Antibody Fv variants against an Imm33 domain-containing protein

The target is the immunity protein Imm33 domain-containing protein from Dysgonomonas, or possibly one domain of it.

Target sequence: MHEDENWDDPSIKELTDMQKYAFVTKRAWDNNSVGYCYRENTELKIDSGWRFIFGDEDDDYLDNPDNTITKDLSEIAEWKPELKPVLGSRRGSEFEWDDEKKAYIPID

Starting Fv, with the heavy chain (HC) and light chain (LC) each numbered sequentially: VH: QVQLVQSGAEVKKPGASVKVSCKAFGYTSTYYLEHWVRQAPGQGLEWVGWIFFLTGLTNYAQKFQGRVTMTRDTSISTAYMELSRLRSDDTAVYYCARGHDDKSPLAIWGQGTMVTVSS VL: DIQMTQSPSSVSASVGDRVTIACRASESISNDLNWYQQRPGKAPQLLIYAASNLASGVPSRFSGSGSGTDFTLTINSLQPEDFATYYCQQDGFLPYTFGGGTKLEIK

The two are predicted to dock like this:
């Protein structure tokens, strides 16, 4: 038996992932720009694990929960269609915006 | 051990509102959902909705949309459910419930609050 | 909304019996299925989560199985304290929904 999570199985990635929630910094939302995003592990099923940030937020900003808002993934995809290709990525994934490619590129 | 203690029984007339509180003891984070589940006398369990304690985000069952409001006060570890425009078929025991920190299954339940709606 | 159908609605059994309770989801919910026990006048208590995992402090005579749409709760060697109502509940899709309950009575 695998110890791997089942969420990587395509049969589990259905419409319900688009109803899950993500965190977006207010700076990213207010400036209409996501410079960096990542998907962390969570056990709360309504939390997609996705975090979307502007890119220049310092630690004090990020440590203040009043500086984040919650959006479901369908709202994220509508807000930033460029994010659609990465929203199905496994937990642990990280991406940054590439201005030349007009796309989110994986970070190692 | 996290324990949920709810406010006392309420008797209301049709058309009134009721606000039930649910205070948590012993918890250490706000990263959890506080659910409300009701049970009419002799009936099964009915999910009313949840509030995400960290952000205040809510999700309500369609049946209650427009009549229910869930709020929370993080400084006193208390969640609230207010149900307006009460009718006799809102008579039920109202439970608050939550998972252990960051878990979905409802492992921790309040004792229930009886709300009786009668003329 | 995902409809959860429990069967039977009630069952009579004796101490020492084995009882199986069924729960069917209207569409696949993977293993996102929980079971609760409710004794008269008490709040529900979590028995099984994620279809088959025993919650902390729950006796090993309880077990759960199934995935997709068909789930079962099995109680081996019934004890007097097991006479209660049992509910299944899915937590894979909003809104969360409960089955109608199965009342287990002593006979």
């Amino acid at each position: 038996m695998h110890e791997d999570e089942n969420w990587d199985d395509p049969s589990i990635k259905e419409l319900t992932d688009m109803q899950k929630y993500a965190f977006v910094t207010k700076r990213a939302w207010d400036n209409n720009s996501v410079g960096y995003c990542y998907r962390e592990n969570t056990e709360l099923k309504i939390d997609s694990g996705w975090r979307f940030i502007f890119g220049d937020e310092d630690d004090d900003y990020l440590d203040n929960p009043d500086n984040t808002i919650t959006k479901d993934l369908s709202e994220i995809a509508e807000w930033k269609p460029e994010l659609k290709p990465v929203l199905g990525s496994r937990r642990g994934s990280e991406f940054e915006w590439d201005d030349e490619k007009k796309a989110y590129i994986p970070i190692d | 051990q996290v324990q949920l203690v709810q406010s006392g029984a309420e008797v209301k007339k049709p058309g009134a509102s009721v606000k039930v509180s649910c205070k948590a003891f012993g918890y250490t984070s706000t990263y959890y959902l506080e659910h409300w589940v009701r049970q009419a006398p002799g009936q099964g369990l009915e999910w009313v909705g949840w509030i995400f304690f960290l952000t205040g985000l809510t999700n309500y069952a369609q049946k209650f949309q427009g009549r229910v409001t869930m709020t929370r006060d993080t400084s006193i570890s208390t969640a609230y459910m207010e149900l307006s425009r009460l009718r006799s078929d809102d008579t039920a025991v109202y439970y608050c419930a939550r998972g252990h920190d960051d878990k979905s299954p409802l492992a921790i339940w309040g004792q229930g609050t009886m709300v009786t709606v009668s003329s | 909304d995902i409809q959860m159908t429990q069967s039977p609605s009630s069952v009579s059994a004796s101490v020492g019996d084995r009882v199986t309770i069924a729960c069917r989801a209207s569409e696949s919910i993977s293993n996102d299925l929980n079971w609760y026990q409710q004794r008269p006048g008490k709040a529900p208590q979590l028995l099984i989560y994620a279809a088959s995992n025993l919650a902390s402090g729950v006796p090993s005579r309880f077990s759960g199985s199934g995935s997709g749409t068909d789930f079962t709760l099995t109680i081996n060697s019934l004890q007097p304290e097991d006479f209660a109502t049992y509910y299944c509940q899915q937590d894979g899709f909003l809104p969360y929904t409960f089955g109608g309950g199965t009342k287990l009575e002593i006979k």

All structures and outcomes described here are computational predictions, and none has been checked by experiment.

In round 1, LC G92Y ranks lower than the starting design. LC Gly92, in CDR-L3, only grazes target Thr16. The tyrosine variant cannot be placed reliably on the target, so its contacts offer no explanation.

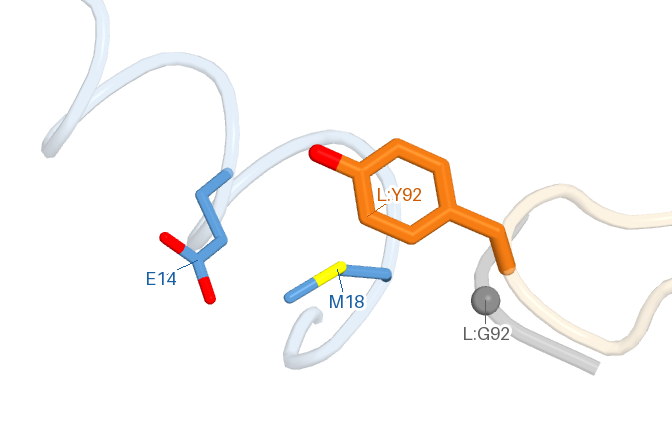
LC G92Y with target Glu14 and Met18, showing the old side chain in gray, the new one in orange and target residues in blue. Each close-up shows one of several predicted models, with close polar atoms joined by dashes; only those that persist from model to model count as bonds in the text.

Round 2 combines HC N59I + HC D102Y + LC D32Q and underperforms the start in silico. Originally, HC Asn59 brushes target Tyr21, HC Asp102 lies against the like-charged target Glu43, and LC Asp32 forms a salt bridge with target Lys45. The variant has no dependable binding mode. Removing the charge that pairs with the lysine may contribute, but that mutation is not isolated.

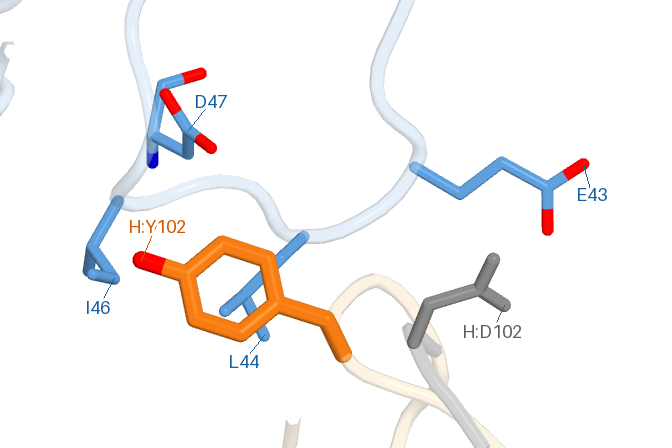
HC D102Y, overlaid on the earlier complex, with target Glu43, Leu44, Ile46 and Asp47.

Round 3, HC Y31D + HC F52N + LC Y96F, gives a predicted loss. In the starting design, HC Tyr31 rests on target Leu44 and hydrogen bonds to target Asp47, HC Phe52 covers target Phe23 and Leu44, and LC Tyr96 just reaches target Ile46. The variant's placement is uncertain, plausibly because small polar groups replace two rings on a hydrophobic patch.

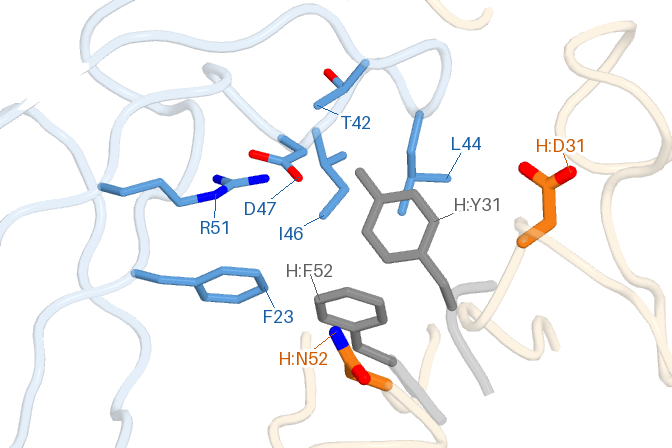
HC Y31D + HC F52N, overlaid on the earlier complex, with target Phe23, Leu44, Ile46 and Asp47.

HC L33W, in round 4, is expected to reduce affinity. HC Leu33, in CDR-H1, fits against target Leu44 and Ile46, whereas tryptophan yields no reliable complex. The indole may be too bulky for this space.

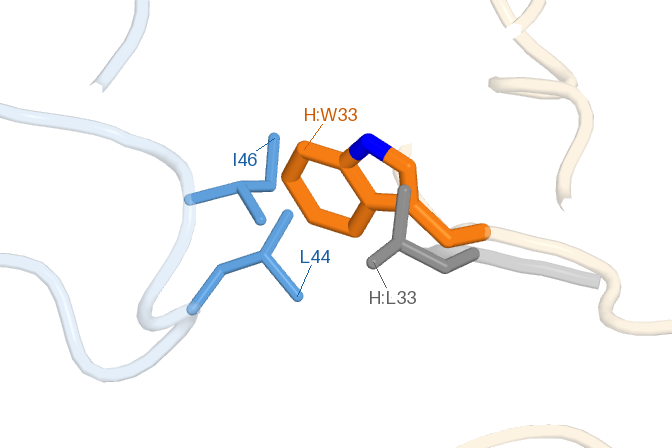
HC L33W, overlaid on the earlier complex, with target Leu44 and Ile46.

In round 5, LC F93K outperforms the start in silico and becomes the current lead. LC Phe93, in CDR-L3, leans on target Thr16, while the lysine lightly contacts target Asp17 and Met18. LC Asp32 also loses its packing against target Lys45. A positive charge may suit this acidic stretch of the target, although no new salt bridge is modelled.

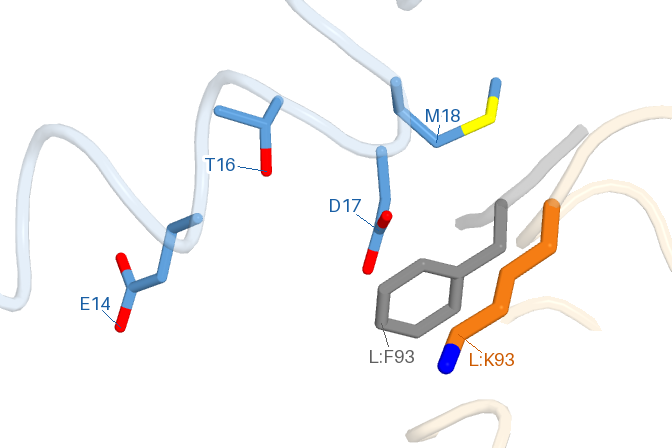
LC F93K with target Glu14, Thr16, Asp17 and Met18.

Round 6 adds HC S104D, a predicted gain that is carried forward. HC Ser104, in CDR-H3, hydrogen bonds to the backbone of target Lys45 at the start but has no persistent contact after round 5. Aspartate restores that bond and lies against target Leu44 and Lys45. It probably anchors the loop better, perhaps helped by the lysine's opposite charge.

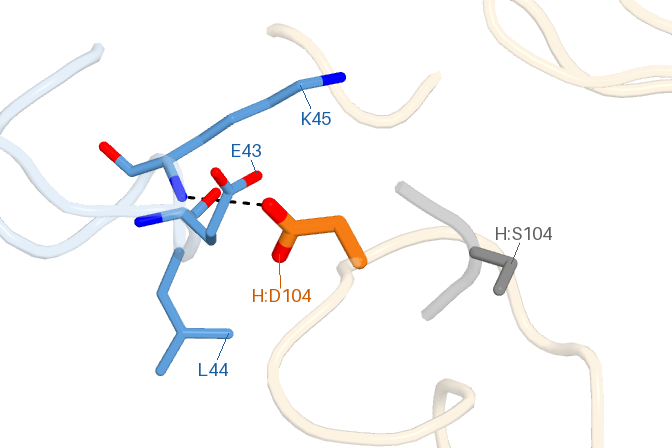
HC S104D with target Glu43, Leu44 and Lys45.

In round 7, HC L57Y + HC K103F + HC D104S ranks far lower than the current lead. HC Tyr57 keeps the leucine's contact with target Tyr21, adds target Thr70 and hydrogen bonds to target Glu75. The Fv shifts, forming hydrogen bonds from HC Thr55 to target Thr70 and from the LC Leu94 backbone to target Gln19. However, HC Phe103 cannot keep the salt bridge to target Glu43, and HC Ser104 disengages. These CDR-H3 losses may outweigh the new bonds.

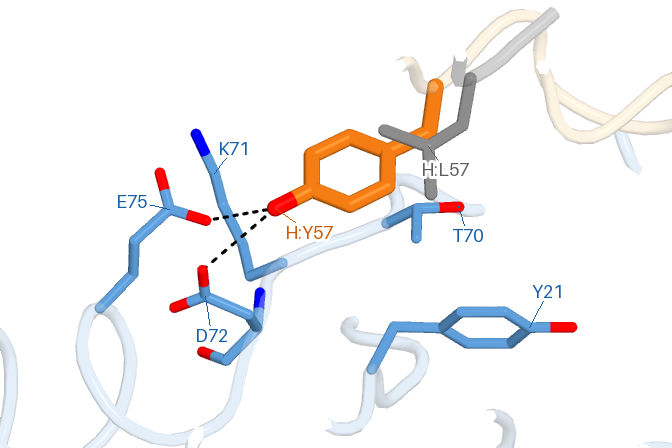
HC L57Y with target Tyr21, Thr70 and Glu75.

Round 8 tests HC L57S alone and produces a large predicted loss. HC Leu57, in CDR-H2, sits against target Tyr21, but serine makes no lasting contact. HC Leu33 also loses target Leu44, and HC Phe52 loses target Phe23, suggesting that bulk at HC position 57 helps seat the neighbouring hydrophobic side chains.

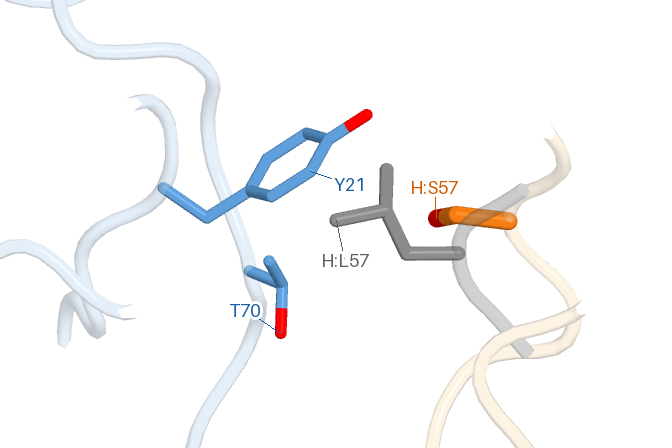
HC L57S with target Tyr21 and Thr70.

HC Y31K, in round 9, is expected to reduce affinity sharply. In the current lead, this CDR-H1 tyrosine contacts target Phe23 and Leu44 and hydrogen bonds to target Asp47. Lysine instead forms a salt bridge with target Glu40 while approaching the positive target Arg51. The new ion pair appears to be poor compensation for the ring and its hydroxyl.

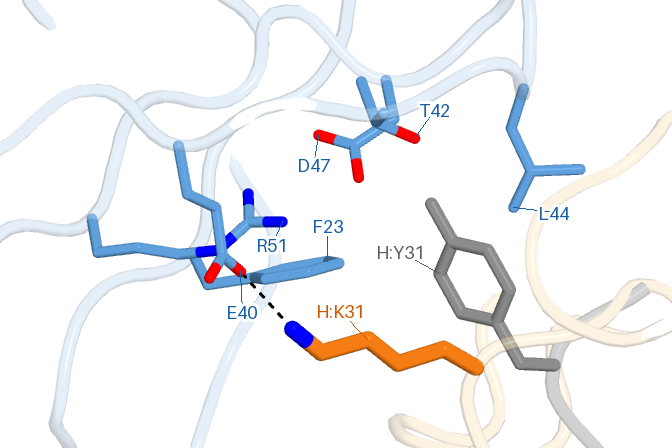
HC Y31K with target Phe23, Glu40, Leu44, Asp47 and Arg51.

Round 10, HC D102G + LC A55L + LC G92Y, ranks higher, and all three mutations enter the current lead. HC Asp102 presses against target Glu43, whereas glycine only skims target Glu43 and Leu44. HC Lys103 trades its salt bridge with that glutamate for packing, and HC Tyr31 loses target Phe23. Neither new LC residue engages the target consistently. Relief of charge repulsion is a plausible cause, especially as LC G92Y alone ranks lower in round 1, but the contributions cannot be separated.

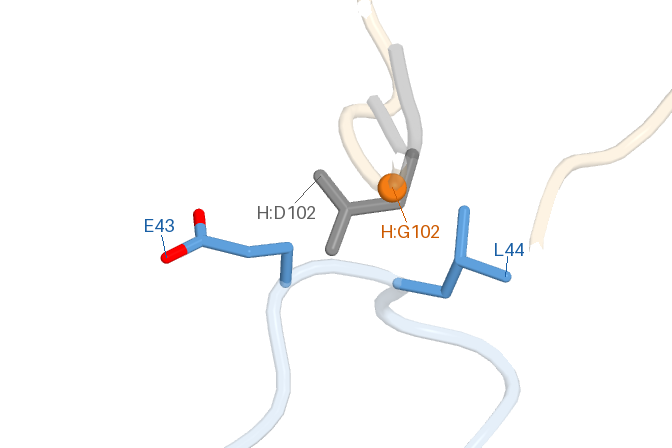
HC D102G with target Glu43 and Leu44.

In round 11, HC F52P + HC L54F + LC D32P underperforms heavily in silico. The mutations affect HC Phe52 and HC Leu54, which share target Phe23, and LC Asp32, which pairs with target Lys45. No trustworthy complex emerges. The prolines remove a ring and a charge and could also distort their loops.

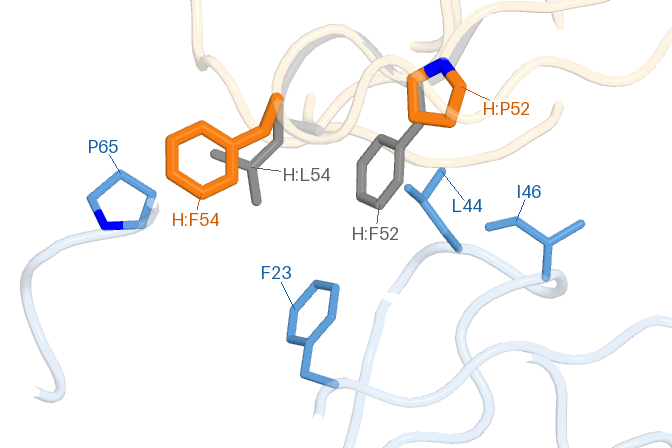
HC F52P + HC L54F, overlaid on the earlier complex, with target Phe23, Leu44, Ile46 and Pro65.

A large predicted loss follows HC F52I in round 12. HC Phe52 spans target Phe23 and Leu44, and with isoleucine the Fv has no well-defined placement. Hydrophobicity alone seems insufficient, since a branched aliphatic side chain lacks the ring's reach and flat face.

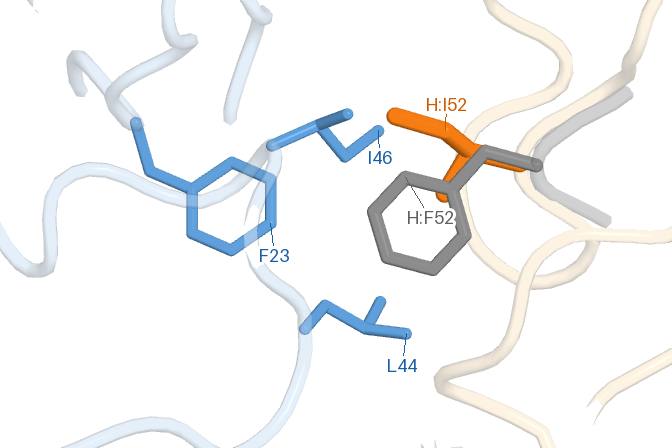
HC F52I with target Phe23, Leu44 and Ile46.

Round 13, HC D104G, ranks far lower. HC Asp104 contacts target Leu44 and Lys45 and hydrogen bonds to the latter's backbone. Glycine leaves the binding mode unresolved, possibly because it both removes the side chain and loosens CDR-H3.

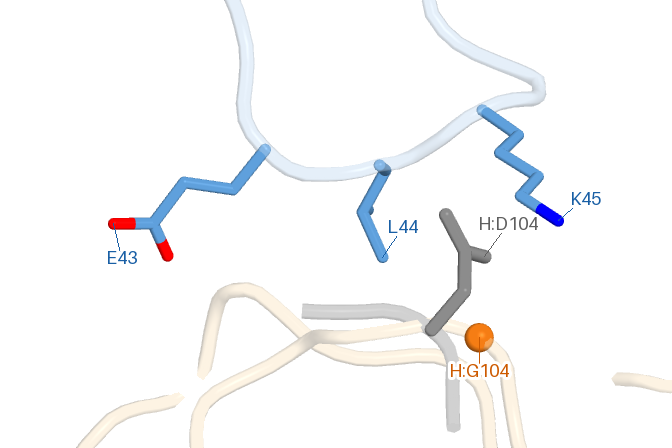
HC D104G with target Glu43, Leu44 and Lys45.

In round 14, HC D104I is expected to reduce affinity greatly. Isoleucine supplies bulk where aspartate meets target Leu44 and Lys45, yet the complex is again uncertain. Together with the serine and glycine results, this suggests a need for a short polar side chain, preferably acidic.

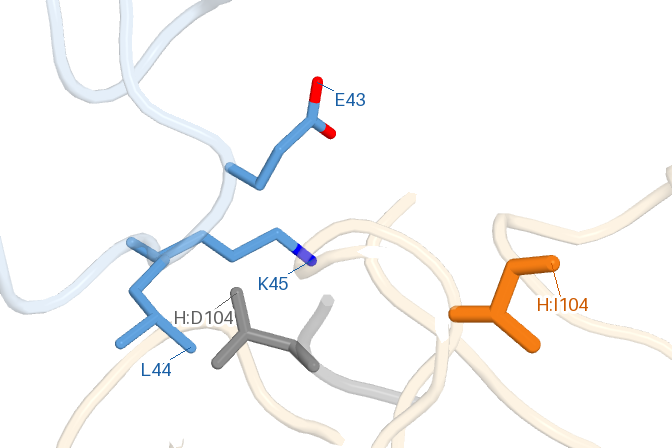
HC D104I, overlaid on the earlier complex, with target Glu43, Leu44 and Lys45.

Round 15 brings HC T55N + HC G102S + LC D32N and a large predicted loss. HC Asn55 turns a glancing contact with target Thr70 into a hydrogen bond, and HC Ser102 remains as peripheral as the glycine. LC Asn32, in CDR-L1, offers target Lys45 a hydrogen bond in place of a salt bridge. The Fv shifts, and LC Leu94 leaves target Ile46. The lost charge is a likely contributor, though it is not tested alone.

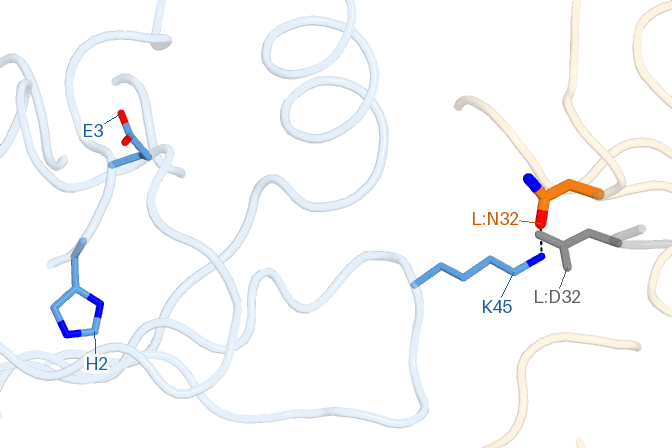
LC D32N with target His2, Glu3 and Lys45.

LC D91Q, in round 16, underperforms in silico. LC Asp91, in CDR-L3, makes the other salt bridge to target Lys45, which glutamine scarcely reaches. HC Trp50 loses target Tyr21 and LC Leu94 loses target Ile46, although HC Lys103 regains its salt bridge with target Glu43. Charge pairing at target Lys45 may therefore help position the wider interface.

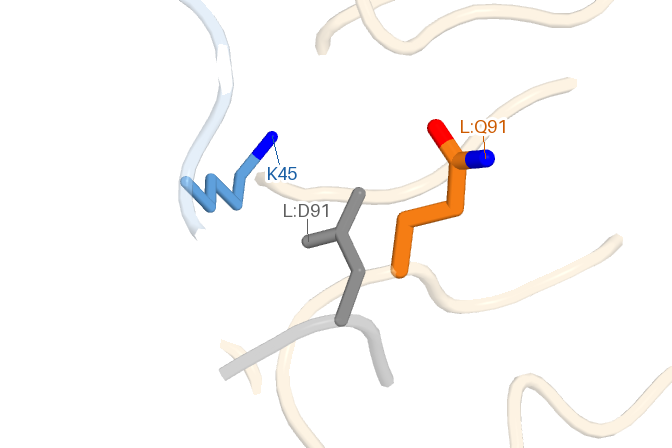
LC D91Q with target Lys45.

In round 17, LC L55Q ranks about level with the current lead and is not retained. Neither side chain at this CDR-L2 position holds a target contact, which fits the neutral result.

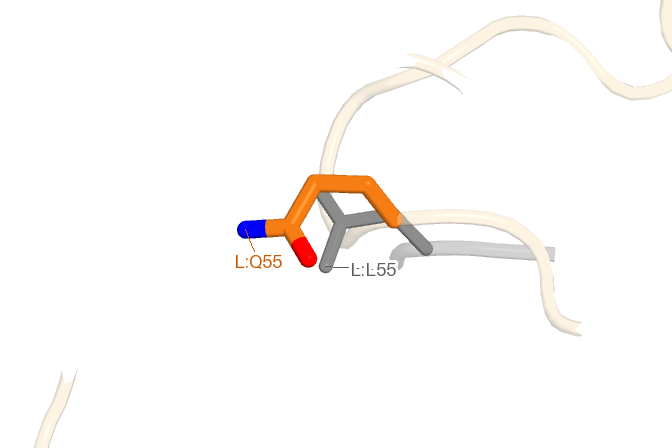
LC L55Q, with no target residue near enough to be drawn.

Round 18, LC Y92H, leaves predicted affinity essentially unchanged and is not adopted. Unlike the tyrosine, histidine settles against target Met18, and LC Asp91 gains packing with target Lys45. These added contacts bring no evident advantage.

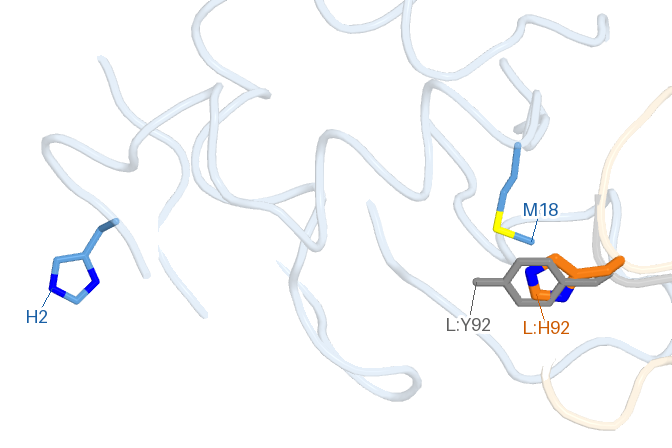
LC Y92H with target His2 and Met18.

The best design overall is the round 10 variant, carrying HC D102G + HC S104D + LC A55L + LC G92Y + LC F93K. It ranks far higher than the start, and its interface is predicted with moderate confidence.

Its sequence is: VH: QVQLVQSGAEVKKPGASVKVSCKAFGYTSTYYLEHWVRQAPGQGLEWVGWIFFLTGLTNYAQKFQGRVTMTRDTSISTAYMELSRLRSDDTAVYYCARGHDGKDPLAIWGQGTMVTVSS VL: DIQMTQSPSSVSASVGDRVTIACRASESISNDLNWYQQRPGKAPQLLIYAASNLLSGVPSRFSGSGSGTDFTLTINSLQPEDFATYYCQQDYKLPYTFGGGTKLEIK

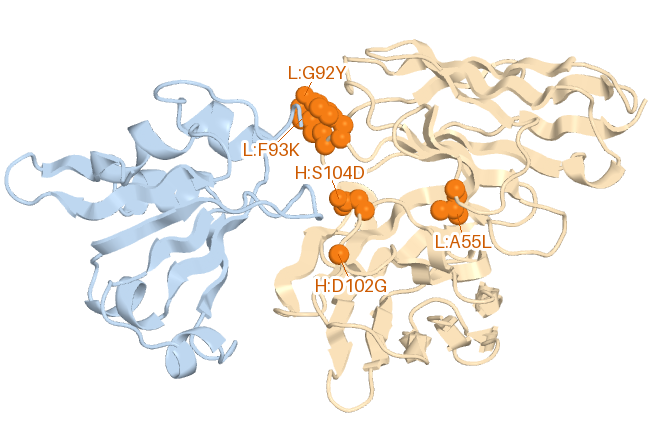
The whole final complex, with the target in pale blue, the binder in pale orange and side chains that differ from the start as orange spheres.

The predictions favor a binder that covers target Tyr21, Phe23, Leu44 and Ile46 with well-fitted hydrophobic side chains. Single mutations support aromatic residues at HC 31 and HC 52 and leucines at HC 33 and HC 57, while HC Trp50, HC Leu54 and LC Leu94 complete the modelled surface. Target Lys45 is the polar focus, best served by salt bridges from LC Asp32 and LC Asp91 and a hydrogen bond from HC Asp104 to its backbone. Lysine is preferred over phenylalanine at LC 93 and, less certainly, glycine over aspartate at HC 102, beside target Glu43. LC 55 and LC 92 tolerate the alternatives tried in the best design. The predictions argue against neutralizing the acids around target Lys45, removing the rings at HC 31 or HC 52, placing tryptophan at HC 33 or shrinking HC 57 to serine. New polar contacts elsewhere do not make up for such losses in these variants.